# An antibody Fv against the ATP synthase epsilon chain

Target, the ATP synthase epsilon chain of *Idiomarina loihiensis*: MATQTLNLDVVSAEDKLFSGVVQTVQVTGSEGELGIYPGHAPLLTKIKPGMVRYVSEAGDEELLYVAGGVLEVQPGHVIVLADVAVRGDELDLQEAEAAKKRAEEAIADSGSDVTYAEAIAELSRALAQIDIIRKLKR

Starting antibody Fv: VH: EVQLVESGGGLVKPGGSLRLSCAASGYTINSYQLHWVRQAPGKGLEWIGYITASFNRKHYNEKFKTRFTISVDKAKNSAYLQMNSLRAEDTAVYYCTRGLGQRRILEYWGQGTLVTVSS VL: DIQMTQSPSSLSASVGDRVTITCRASEDIYDELAWYQQKPGKVPKLLIYDASNLQTGVPSRFSGTGSGTDYTLTISSLQPEDVATYFCQQYVTRLLTFGQGTKLEIK

Predicted starting complex, target first:
């Protein structure tokens, strides 16, 4: 009997973080959340810093942080090519909260459009990490 | 039901090596962190490190990093602690533990296996 | 590393007493603190996580409070079966640390 599964690869420049069979994949896209199921049409899109959530074949939910990158969907196969990828349970709340504070201070002190844009990007990454940590707390 | 069973403890001379096993049942270890914690007789708990089987991510207490190695065998649903250059102060009960879901909160504990390092 | 210091190291109390045990972290741990109970001759057991959430099956006489660097485990009315050593543990970082433990005995 054909199963309702996908092959998922999550890779970064440094490592292959995950490779395996999953039931679903959810990714934070540039325009919002994307849910990828078996049979999803081909898609190539940028992804924002945020969560990659997948459900294993056994039904276990996994959360990853990606610092941005590209999502590629093909029949039966999903590739997340991330700039940086980390399991949600590898995130340190202390580091994420400190990064948030530094970014907020940098926004308040910005003297140029470039400095402001860099601070906003840092804040976005920190908030995404904190959000993932909070979702693990269910 | 989730169960963790340690084995491989015993008496070993200083300078020797020993490999501990942790057999997991009631779940698949692939996506979970498996931690090693030890307790010397009459003493407190000391965290050694953890591994996530599918992601080859290991973290160690710096105290043990050069002498102890954590590994997994996904086919056997088991984790291992390789201990080298053993010293008398390594005498302890060694526990394997699994987190609460995907978190670093130690919910499931095995019964422990005793390692005694003595001449 | 984040160091965890428990107080007191040991205490004796009577059945029915209110017992408090404290745990201080060297840095803010953002409520990412667990408490464990280890009865004599037994393995550790998770009591409380996220500073104040009771693990399933833990009697309601146990409670956790605190924030920042200072956390407290309370037993509202001590029972004979609560004789144990209690440990706090932070998980705010990937490098876990335990407090040194607090041994609780009945007078």
């Amino acid at each position: 009997m054909a199963t309702q599964t996908l092959n998922l690869d999550v890779v970064s420049a440094e490592d292959k973080l995950f490779s395996g069979v999953v039931q679903t994949v959810q990714v934070t896209g540039s325009e919002g959340e994307l849910g990828i199921y078996p049979g999803h049409a081909p898609l190539l899109t940028k992804i924002k810093p945020g969560m990659v959530r997948y459900v294993s074949e056994a039904g276990d939910e996994e959360l990853l942080y990606v610092a941005g990158g590209v999502l590629e969907v093909q029949p039966g196969h999903v590739i997340v090519l991330a700039d940086v990828a980390v399991r949600g349970d590898e995130l340190d709340l202390q580091e994420a909260e400190a990064a948030k504070k530094r970014a907020e201070e940098a926004i308040a002190d910005s003297g140029s459009d470039v400095t402001y844009a860099e601070a906003i990007a840092e804040l976005s990454r920190a908030l995404a990490q904190i959000d993932i940590i909070r979702k693990l707390k269910r | 039901e989730v169960q963790l069973v340690e084995s491989g403890g015993g008496l070993v001379k200083p300078g020797g090596s020993l490999r501990l096993s942790c057999a997991a049942s009631g779940y698949t270890i692939n996506s979970y962190q498996l931690h090693w914690v030890r307790q010397a007789p009459g003493k407190g708990l000391e965290w050694i490190g953890y591994i996530t089987a599918s992601f080859n991510r290991k973290h160690y207490n710096e105290k043990f990093k050069t002498r102890f190695t954590i590994s997994v065998d996904k086919a056997k649903n088991s984790a291992y602690l390789q201990m080298n250059s053993l010293r008398a102060e390594d005498t302890a009960v060694y526990y394997c533990t699994r987190g609460l879901g995907q978190r670093r909160i130690l919910e499931y504990w095995g019964q422990g296996t005793l390692v005694t390092v003595s001449s | 590393d984040i160091q965890m210091t428990q107080s007191p190291s040991s205490l004796s109390a009577s059945v029915g007493d209110r017992v408090t045990i404290t745990c201080r972290a060297s840095e803010d741990i953002y409520d990412e603190l667990a408490w464990y109970q280890q009865k004599p001759g037994k393995v550790p057991k998770l009591l409380i996580y996220d500073a104040s959430n009771l693990q399933t099956g833990v009697p309601s006489r146990f409670s956790g409070t605190g924030s920042g660097t200072d956390y407290t485990l309370t037993i509202s009315s001590l029972q004979p079966e609560d004789v144990a050593t209690y440990f706090c543990q932070q998980y705010v970082t990937r490098l876990l640390t335990f407090g040194q433990g607090t041994k609780l005995e009945i007078k």

Numbering runs sequentially along each chain. Binder residues carry a VH or VL label, and all others belong to the target.

The site centers on an acidic stretch from Asp89 to Glu97, where a short helical turn leads through a loop into a helix. On one side lie strands bearing Leu17, Phe18, Asp60, Glu62 and Arg87. On the other, a helix presents Leu136 and Lys137.

All structures and binding effects here are model predictions, and experiments might show something different. Each candidate is compared with the parent sequence, meaning the best design so far.

## CDR-H1 and the light-chain loops

On the matter of VH Tyr32→Lys, predicted binding is essentially unaffected. The CDR-H1 tyrosine only grazes target Asp60, whereas lysine forms a salt bridge with it. Elsewhere, VH Ser31 loses its hydrogen bond to Glu62 and VH Arg104 its salt bridge to Asp92, which may cancel the benefit. The parent sequence stays.

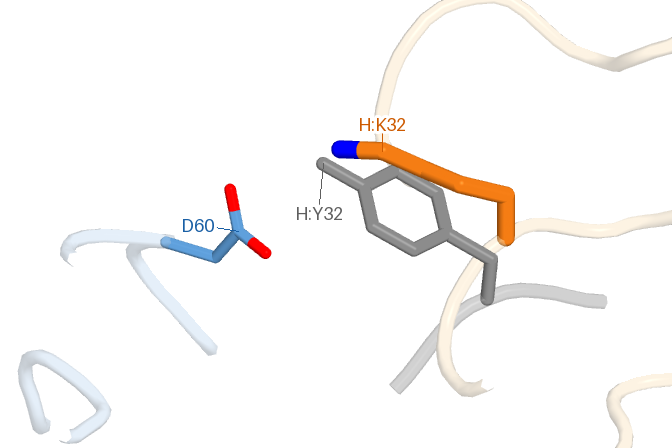
VH Tyr32→Lys beside target Asp60, with the old side chain gray, the new one orange and target residues blue. Here and below, any dashes link polar atoms that lie close in one sampled model; a bond that most other predictions lack is treated as absent in the text.

Here's my read of the prediction for VL Glu32→Arg: probably a loss in affinity. This CDR-L1 glutamate rests against target Leu93 and pairs with Lys137. Arginine keeps the leucine contact but gives up the salt bridge, so the likely cause is a positive charge where the target favors a negative one. The glutamate is retained.

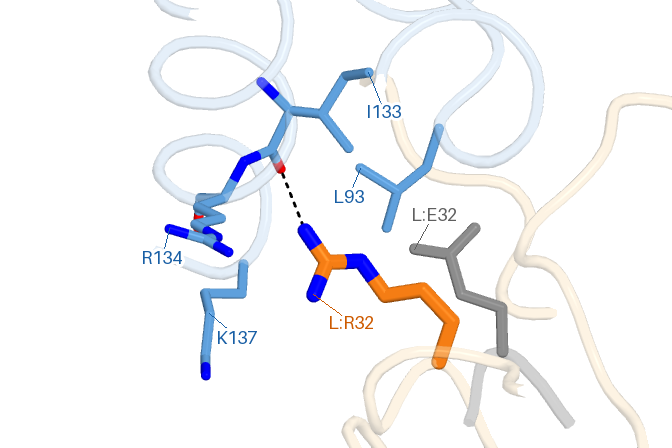
VL Glu32→Arg with target Leu93, Ile133, Arg134 and Lys137.

Note that VL Thr93→Ser is expected to strengthen the complex. In CDR-L3, threonine scarcely reaches target Asp92 and Gln94, while serine hydrogen-bonds to them. Gln94 also gains a backbone hydrogen bond with VL Val92 and a contact with VL Ile2, though salt bridges to Asp92 are lost. Shedding the methyl group plausibly lets the hydroxyl and its loop settle closer. This candidate becomes the parent sequence.

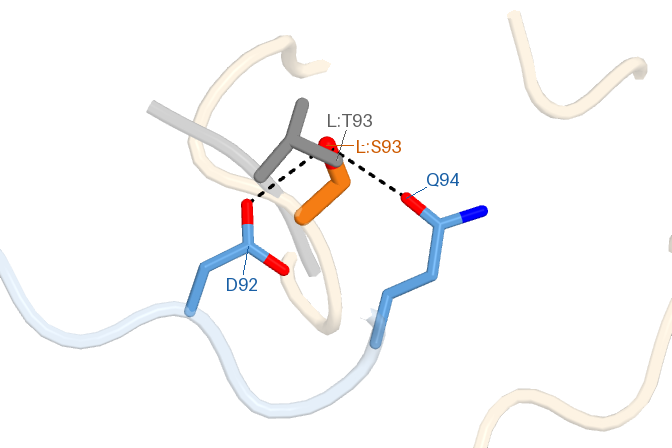
VL Thr93→Ser with target Asp92 and Gln94.

## Around CDR-H3, CDR-H1 and the Gln94 helix

After VH Leu100→Lys, the binder is predicted to hold the target more loosely than the parent sequence does. Neither side chain makes a lasting target contact from this CDR-H3 position, so the contacts do not explain the loss. Leucine may help support the loop, and it stays.

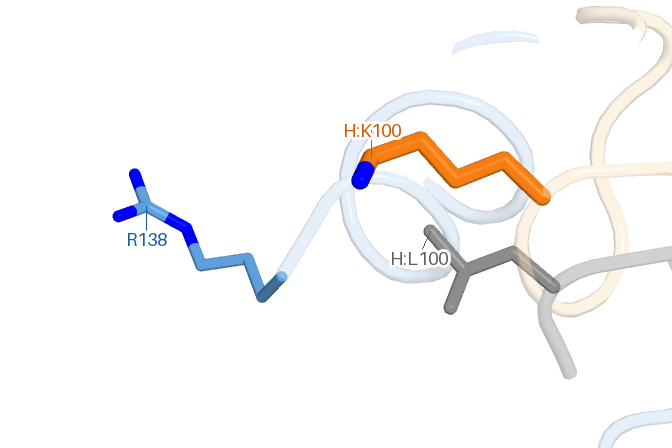
VH Leu100→Lys with target Arg138.

Computed for VH Tyr32→Lys, now alongside VL Ser93: much tighter binding. In this parent sequence the tyrosine hydrogen-bonds to target Asp60, and lysine merely brushes Asp60 and Glu62. The new contacts arise in CDR-H2, where VH Thr52 meets Glu90, the VH Ala53 backbone bonds to Asp89, and VH Arg57 pairs with Glu90.

A positive charge suits this acidic neighborhood, but its own contacts do not account for so large a gain. The same edit was neutral earlier, so its value seems to depend on the rest of the binder. VH Lys32 is carried forward.

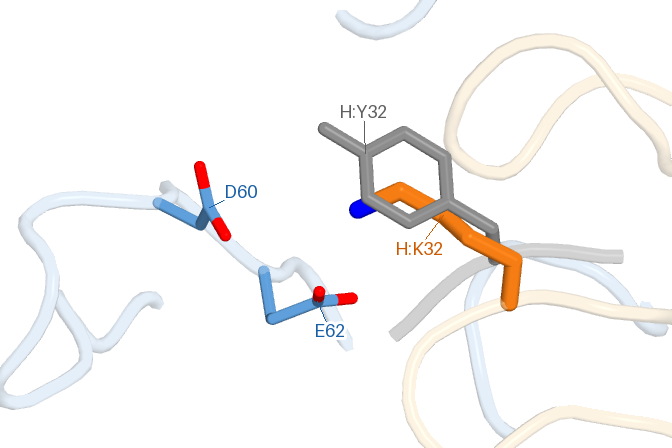
VH Tyr32→Lys with target Asp60 and Glu62.

In silico, VL Ile29→Leu should not appreciably alter affinity. Neither residue engages the target from this CDR-L1 position, and the similar hydrophobic side chains presumably serve the loop equally well. The parent sequence is unchanged.

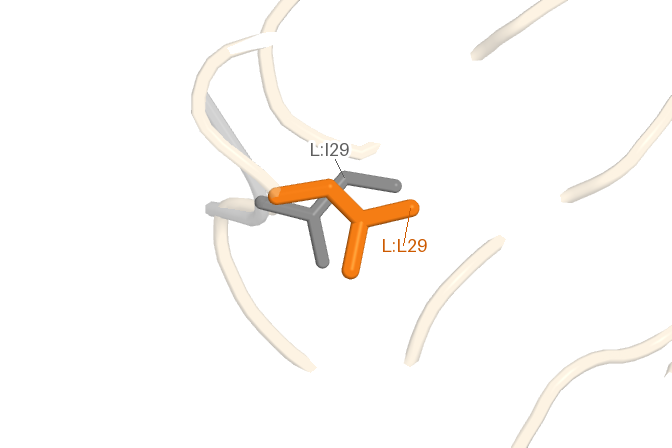
VL Ile29→Leu, with no target residue near enough to draw.

As for VL Ser93→Gly, modelled binding suffers badly. Serine hydrogen-bonds to target Asp92 and Gln94, whereas glycine has no hydroxyl and hardly meets either. It may also loosen the loop. Read together with threonine, this suggests that the position needs a small, well-placed hydroxyl. Serine stays.

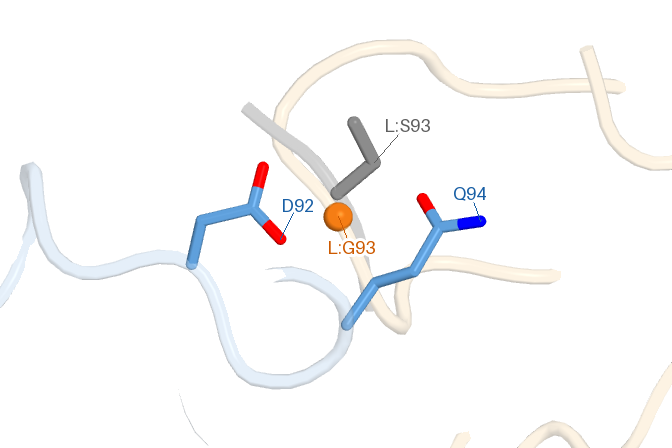
VL Ser93→Gly with target Asp92 and Gln94.

## The loops along the acidic stretch

My read of the prediction for VH Ser31→Gly, Thr52→Lys, Arg103→Gly and Arg104→Pro together: probably a large loss in affinity. The binder shifts on the target. VH Lys52 pairs with Glu62 and Asp89, while VH Gly31, like the serine, makes only glancing contact. In CDR-H3, VH Gly103 trades packing on Leu136 and Lys137 for a backbone bond to Leu136. VH Pro104 leans on Lys137 but cannot replace arginine's hydrogen bonds to the Asp89 and Leu91 backbone. No single edit can be blamed, and none is kept.

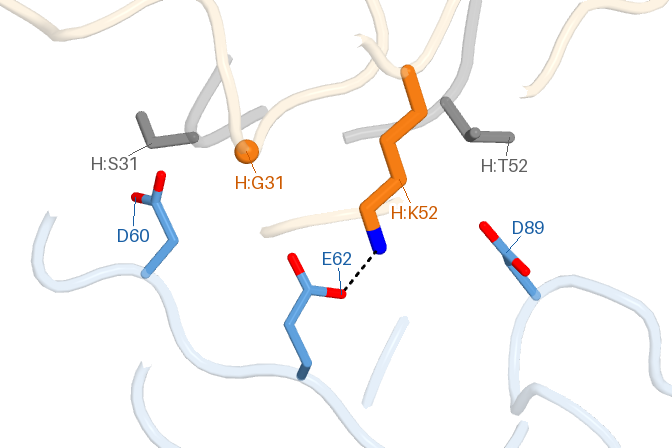
VH Thr52→Lys and Ser31→Gly with target Asp60, Glu62 and Asp89, the old binder overlaid on the new pose.

Note that VH Gln33→Arg, Gln102→Ser and Arg104→His, with VL Glu27→Leu, are expected to weaken the complex greatly. No reliable binding arrangement emerges, so only the old contacts can guide us. VH Gln102 reaches Glu62, Leu63, Asp89 and Leu136, a span probably beyond serine. VH Arg104 bonds to the target backbone, VL Glu27 bonds to Gln94, and VH Gln33 just skims Asp89. Several polar anchors change at once, and the candidate is dropped.

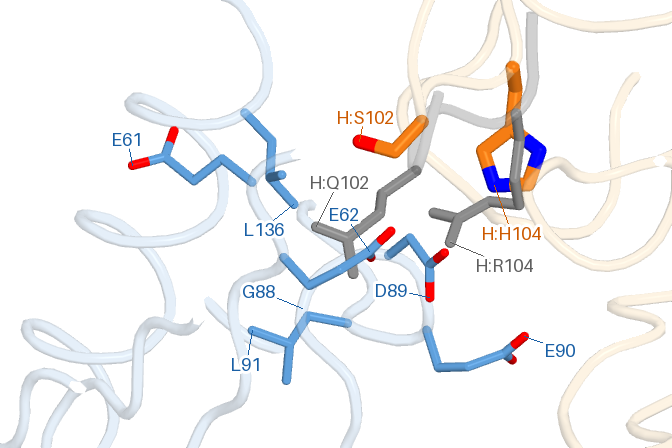
VH Gln102→Ser and Arg104→His with target residues including Glu62, Asp89, Leu91 and Leu136.

After VL Tyr30→Lys, Val92→Ile, Ser93→Arg and Arg94→Tyr, the binder is predicted to hold on far more loosely than the parent sequence. Its placement is too uncertain to read. Previously, VL Tyr30 lay against Leu93 and Glu97, VL Val92 and Ser93 gripped the start of that helix, and VL Arg94 bonded to the Glu90 backbone and paired with Glu95. Added bulk in this closely fitted loop may be to blame. These edits are set aside.

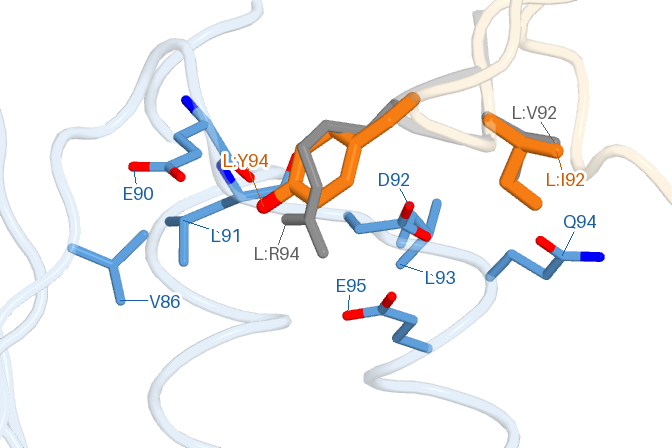
VL Arg94→Tyr and Val92→Ile overlaid on the earlier pose, with target residues including Glu90, Asp92, Leu93 and Glu95.

Computed for VH Ser31→Lys and Lys32→Tyr, with VL Tyr30→Asp and Arg94→Leu: much weaker binding. VH Lys31 gains a salt bridge to Asp60, while the restored VH Tyr32 makes no steady contact. VL Asp30 still meets Leu93 but brings a negative charge close to Glu97. VL Leu94 keeps the backbone bond to Asp92 yet loses the Glu95 salt bridge. The poorer charge match and the reversal of an earlier gain could each contribute. The parent sequence stands.

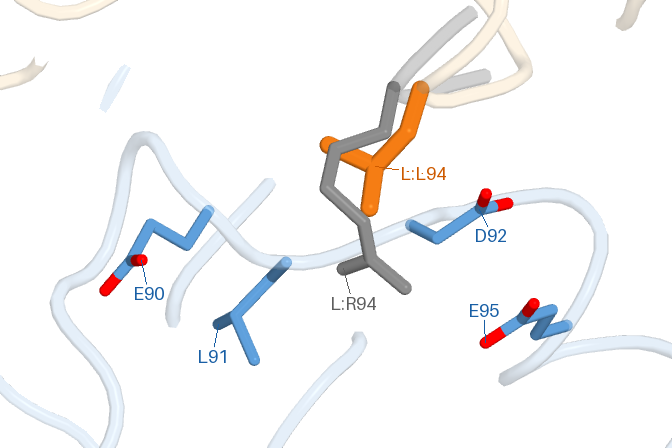
VL Arg94→Leu with target Glu90, Leu91, Asp92 and Glu95.

## CDR-H2 and its neighbors

In silico, VH Thr52→Lys alone should lower affinity. Threonine sits against Asp89 and Glu90, and lysine forms salt bridges with Glu62 and Asp89. However, the binder shifts, breaking the bonds from VH Tyr50 and Ala53 to Asp89 and the pairing of VH Arg57 with Glu90. The long side chain appears to win its salt bridges at its neighbors' expense, and it is not adopted.

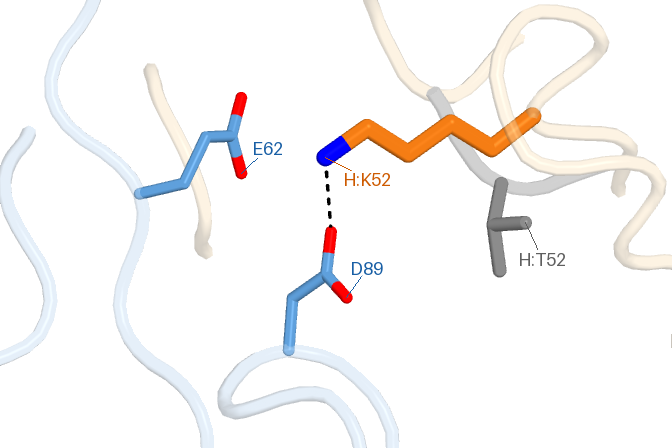
VH Thr52→Lys with target Glu62 and Asp89, the old binder overlaid on the new pose.

On the matter of VH Gln33→Glu, Ser54→Gly and Arg103→Gly, with VL Val92→Ala, predicted binding suffers severely. The complex has no dependable geometry. VH Glu33 would put an acid near Asp89, and the smaller VH Gly103 and VL Ala92 would be expected to lose packing on Leu136 and Leu93, respectively. VH Ser54 had only slight contact around Phe18. The causes cannot be separated, and nothing carries forward.

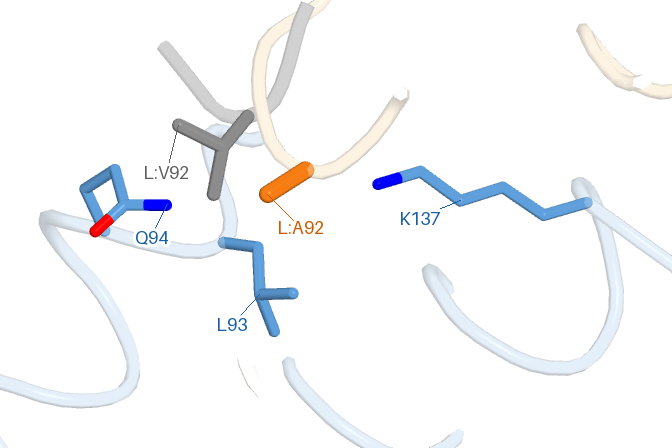
VL Val92→Ala with target Leu93, Gln94 and Lys137.

Here's my read of the prediction for VH Gln33→Asn, Thr52→Val and Ala53→Pro, with VL Ser52→Asp: probably a gain in affinity. VH Asn33 hydrogen-bonds to Asp89, which glutamine only skimmed. VH Val52, similar in size to threonine, packs against Arg87 and Glu90. VH Pro53 gives up the backbone bond to Asp89, and VL position 52 remains out of contact. Nearby, VH Ser54 bonds to Arg87 and VH Phe55 settles on Leu17 and Phe18. A better seat for CDR-H2 is plausible, though no edit earns individual credit. All four enter the parent sequence.

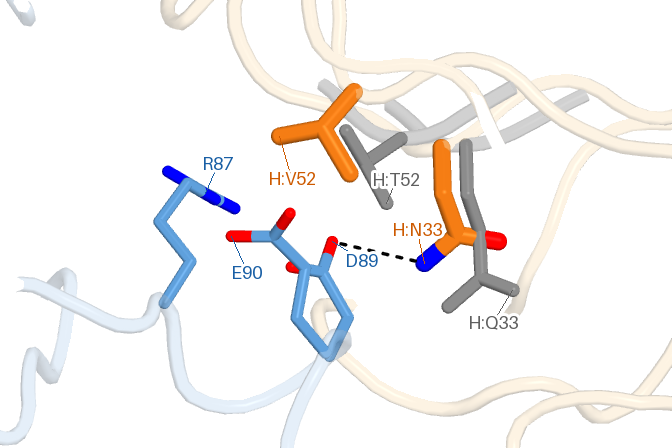
VH Thr52→Val and Gln33→Asn with target Arg87, Asp89 and Glu90.

Note that VH Val52→Ile, Phe55→Tyr and Arg57→Ile, with VL Ser93→Tyr, are expected to weaken the complex sharply. No trustworthy pose is found. In the parent sequence, VH Val52 lies against Arg87 and Glu90, and VH Phe55 fits among Leu17, Phe18, Leu64 and Arg87. VH Arg57 bonds to the Ala85 backbone and pairs with Glu90, which isoleucine cannot do. Tyrosine may also be too large to replace VL Ser93 against Asp92. The candidate is discarded.

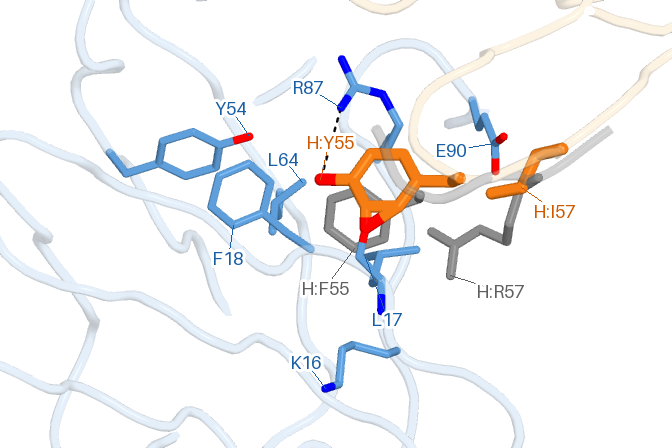
VH Phe55→Tyr and Arg57→Ile with target residues including Leu17, Phe18, Leu64, Arg87 and Glu90.

## The rim of the interface

After VL Asp50→Trp, the binder is predicted to hold on about as tightly as the parent sequence. This CDR-L2 aspartate lightly touches Lys137, whereas tryptophan packs against it. CDR-H3 gains hydrogen bonds around Arg87, but VH Lys32 loses its salt bridge to Asp60 and VH Ser54 its bond to Arg87. The changes seem to balance, and aspartate stays.

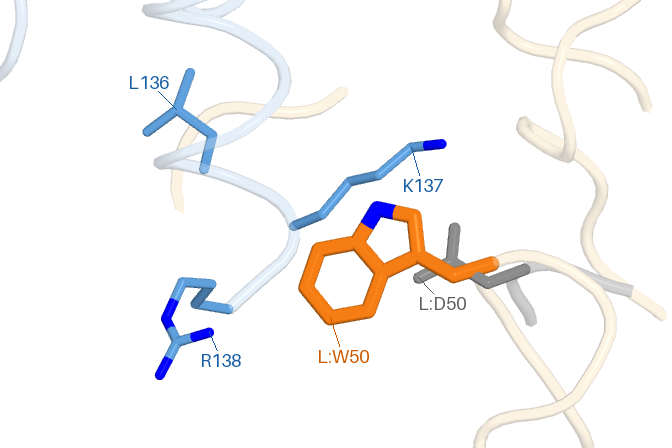
VL Asp50→Trp with target Leu136, Lys137 and Arg138.

Computed for VH Ser31→Thr: practically unaltered binding. Both side chains only brush Glu62 and Arg87, so the extra methyl group apparently has little to gain or disturb. Serine stays.

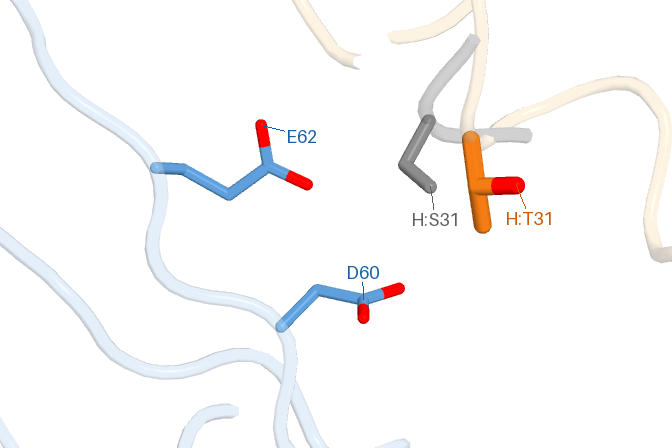
VH Ser31→Thr with target Asp60 and Glu62.

## What the target wants

The best design overall: VH: EVQLVESGGGLVKPGGSLRLSCAASGYTINSKNLHWVRQAPGKGLEWIGYIVPSFNRKHYNEKFKTRFTISVDKAKNSAYLQMNSLRAEDTAVYYCTRGLGQRRILEYWGQGTLVTVSS VL: DIQMTQSPSSLSASVGDRVTITCRASEDIYDELAWYQQKPGKVPKLLIYDADNLQTGVPSRFSGTGSGTDYTLTISSLQPEDVATYFCQQYVSRLLTFGQGTKLEIK

It carries VH Tyr32→Lys, Gln33→Asn, Thr52→Val and Ala53→Pro, with VL Ser52→Asp and Thr93→Ser. It is predicted to bind far better than the starting Fv, through a confidently modelled interface.

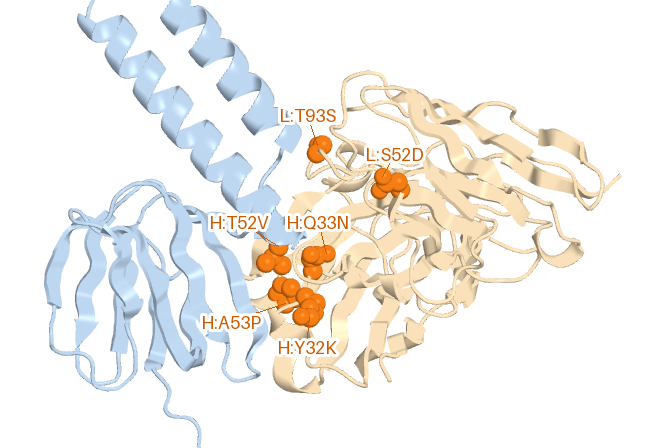
The final complex, with the target pale blue, the binder pale orange and side chains that differ from the start as orange spheres.

The predictions favor charges matched to each patch: VH Lys32 near Asp60, and VL Glu32 opposite Lys137. They also favor a small hydroxyl at VL 93, beside Asp92 and Gln94. Single edits support these choices, although the lysine's benefit appears only with VL Ser93 present.

Other preferences rest on contacts and grouped edits. The acidic stretch is held by hydrogen-bond donors at VH Asn33, Tyr50 and Arg104, and by salt bridges from VH Arg57 and VL Arg94. A compact, uncharged residue suits VH 52. VH Phe55 covers the Leu17 and Phe18 patch, VL Tyr30 and Val92 cover Leu93, and the long VH Gln102 and Arg103 reach Leu136.

The predictions disfavor arginine at VL 32, glycine at VL 93, lysine at VH 52 or 100, and replacing several anchoring residues at once. A new salt bridge looks worthwhile only when the surrounding contacts survive it.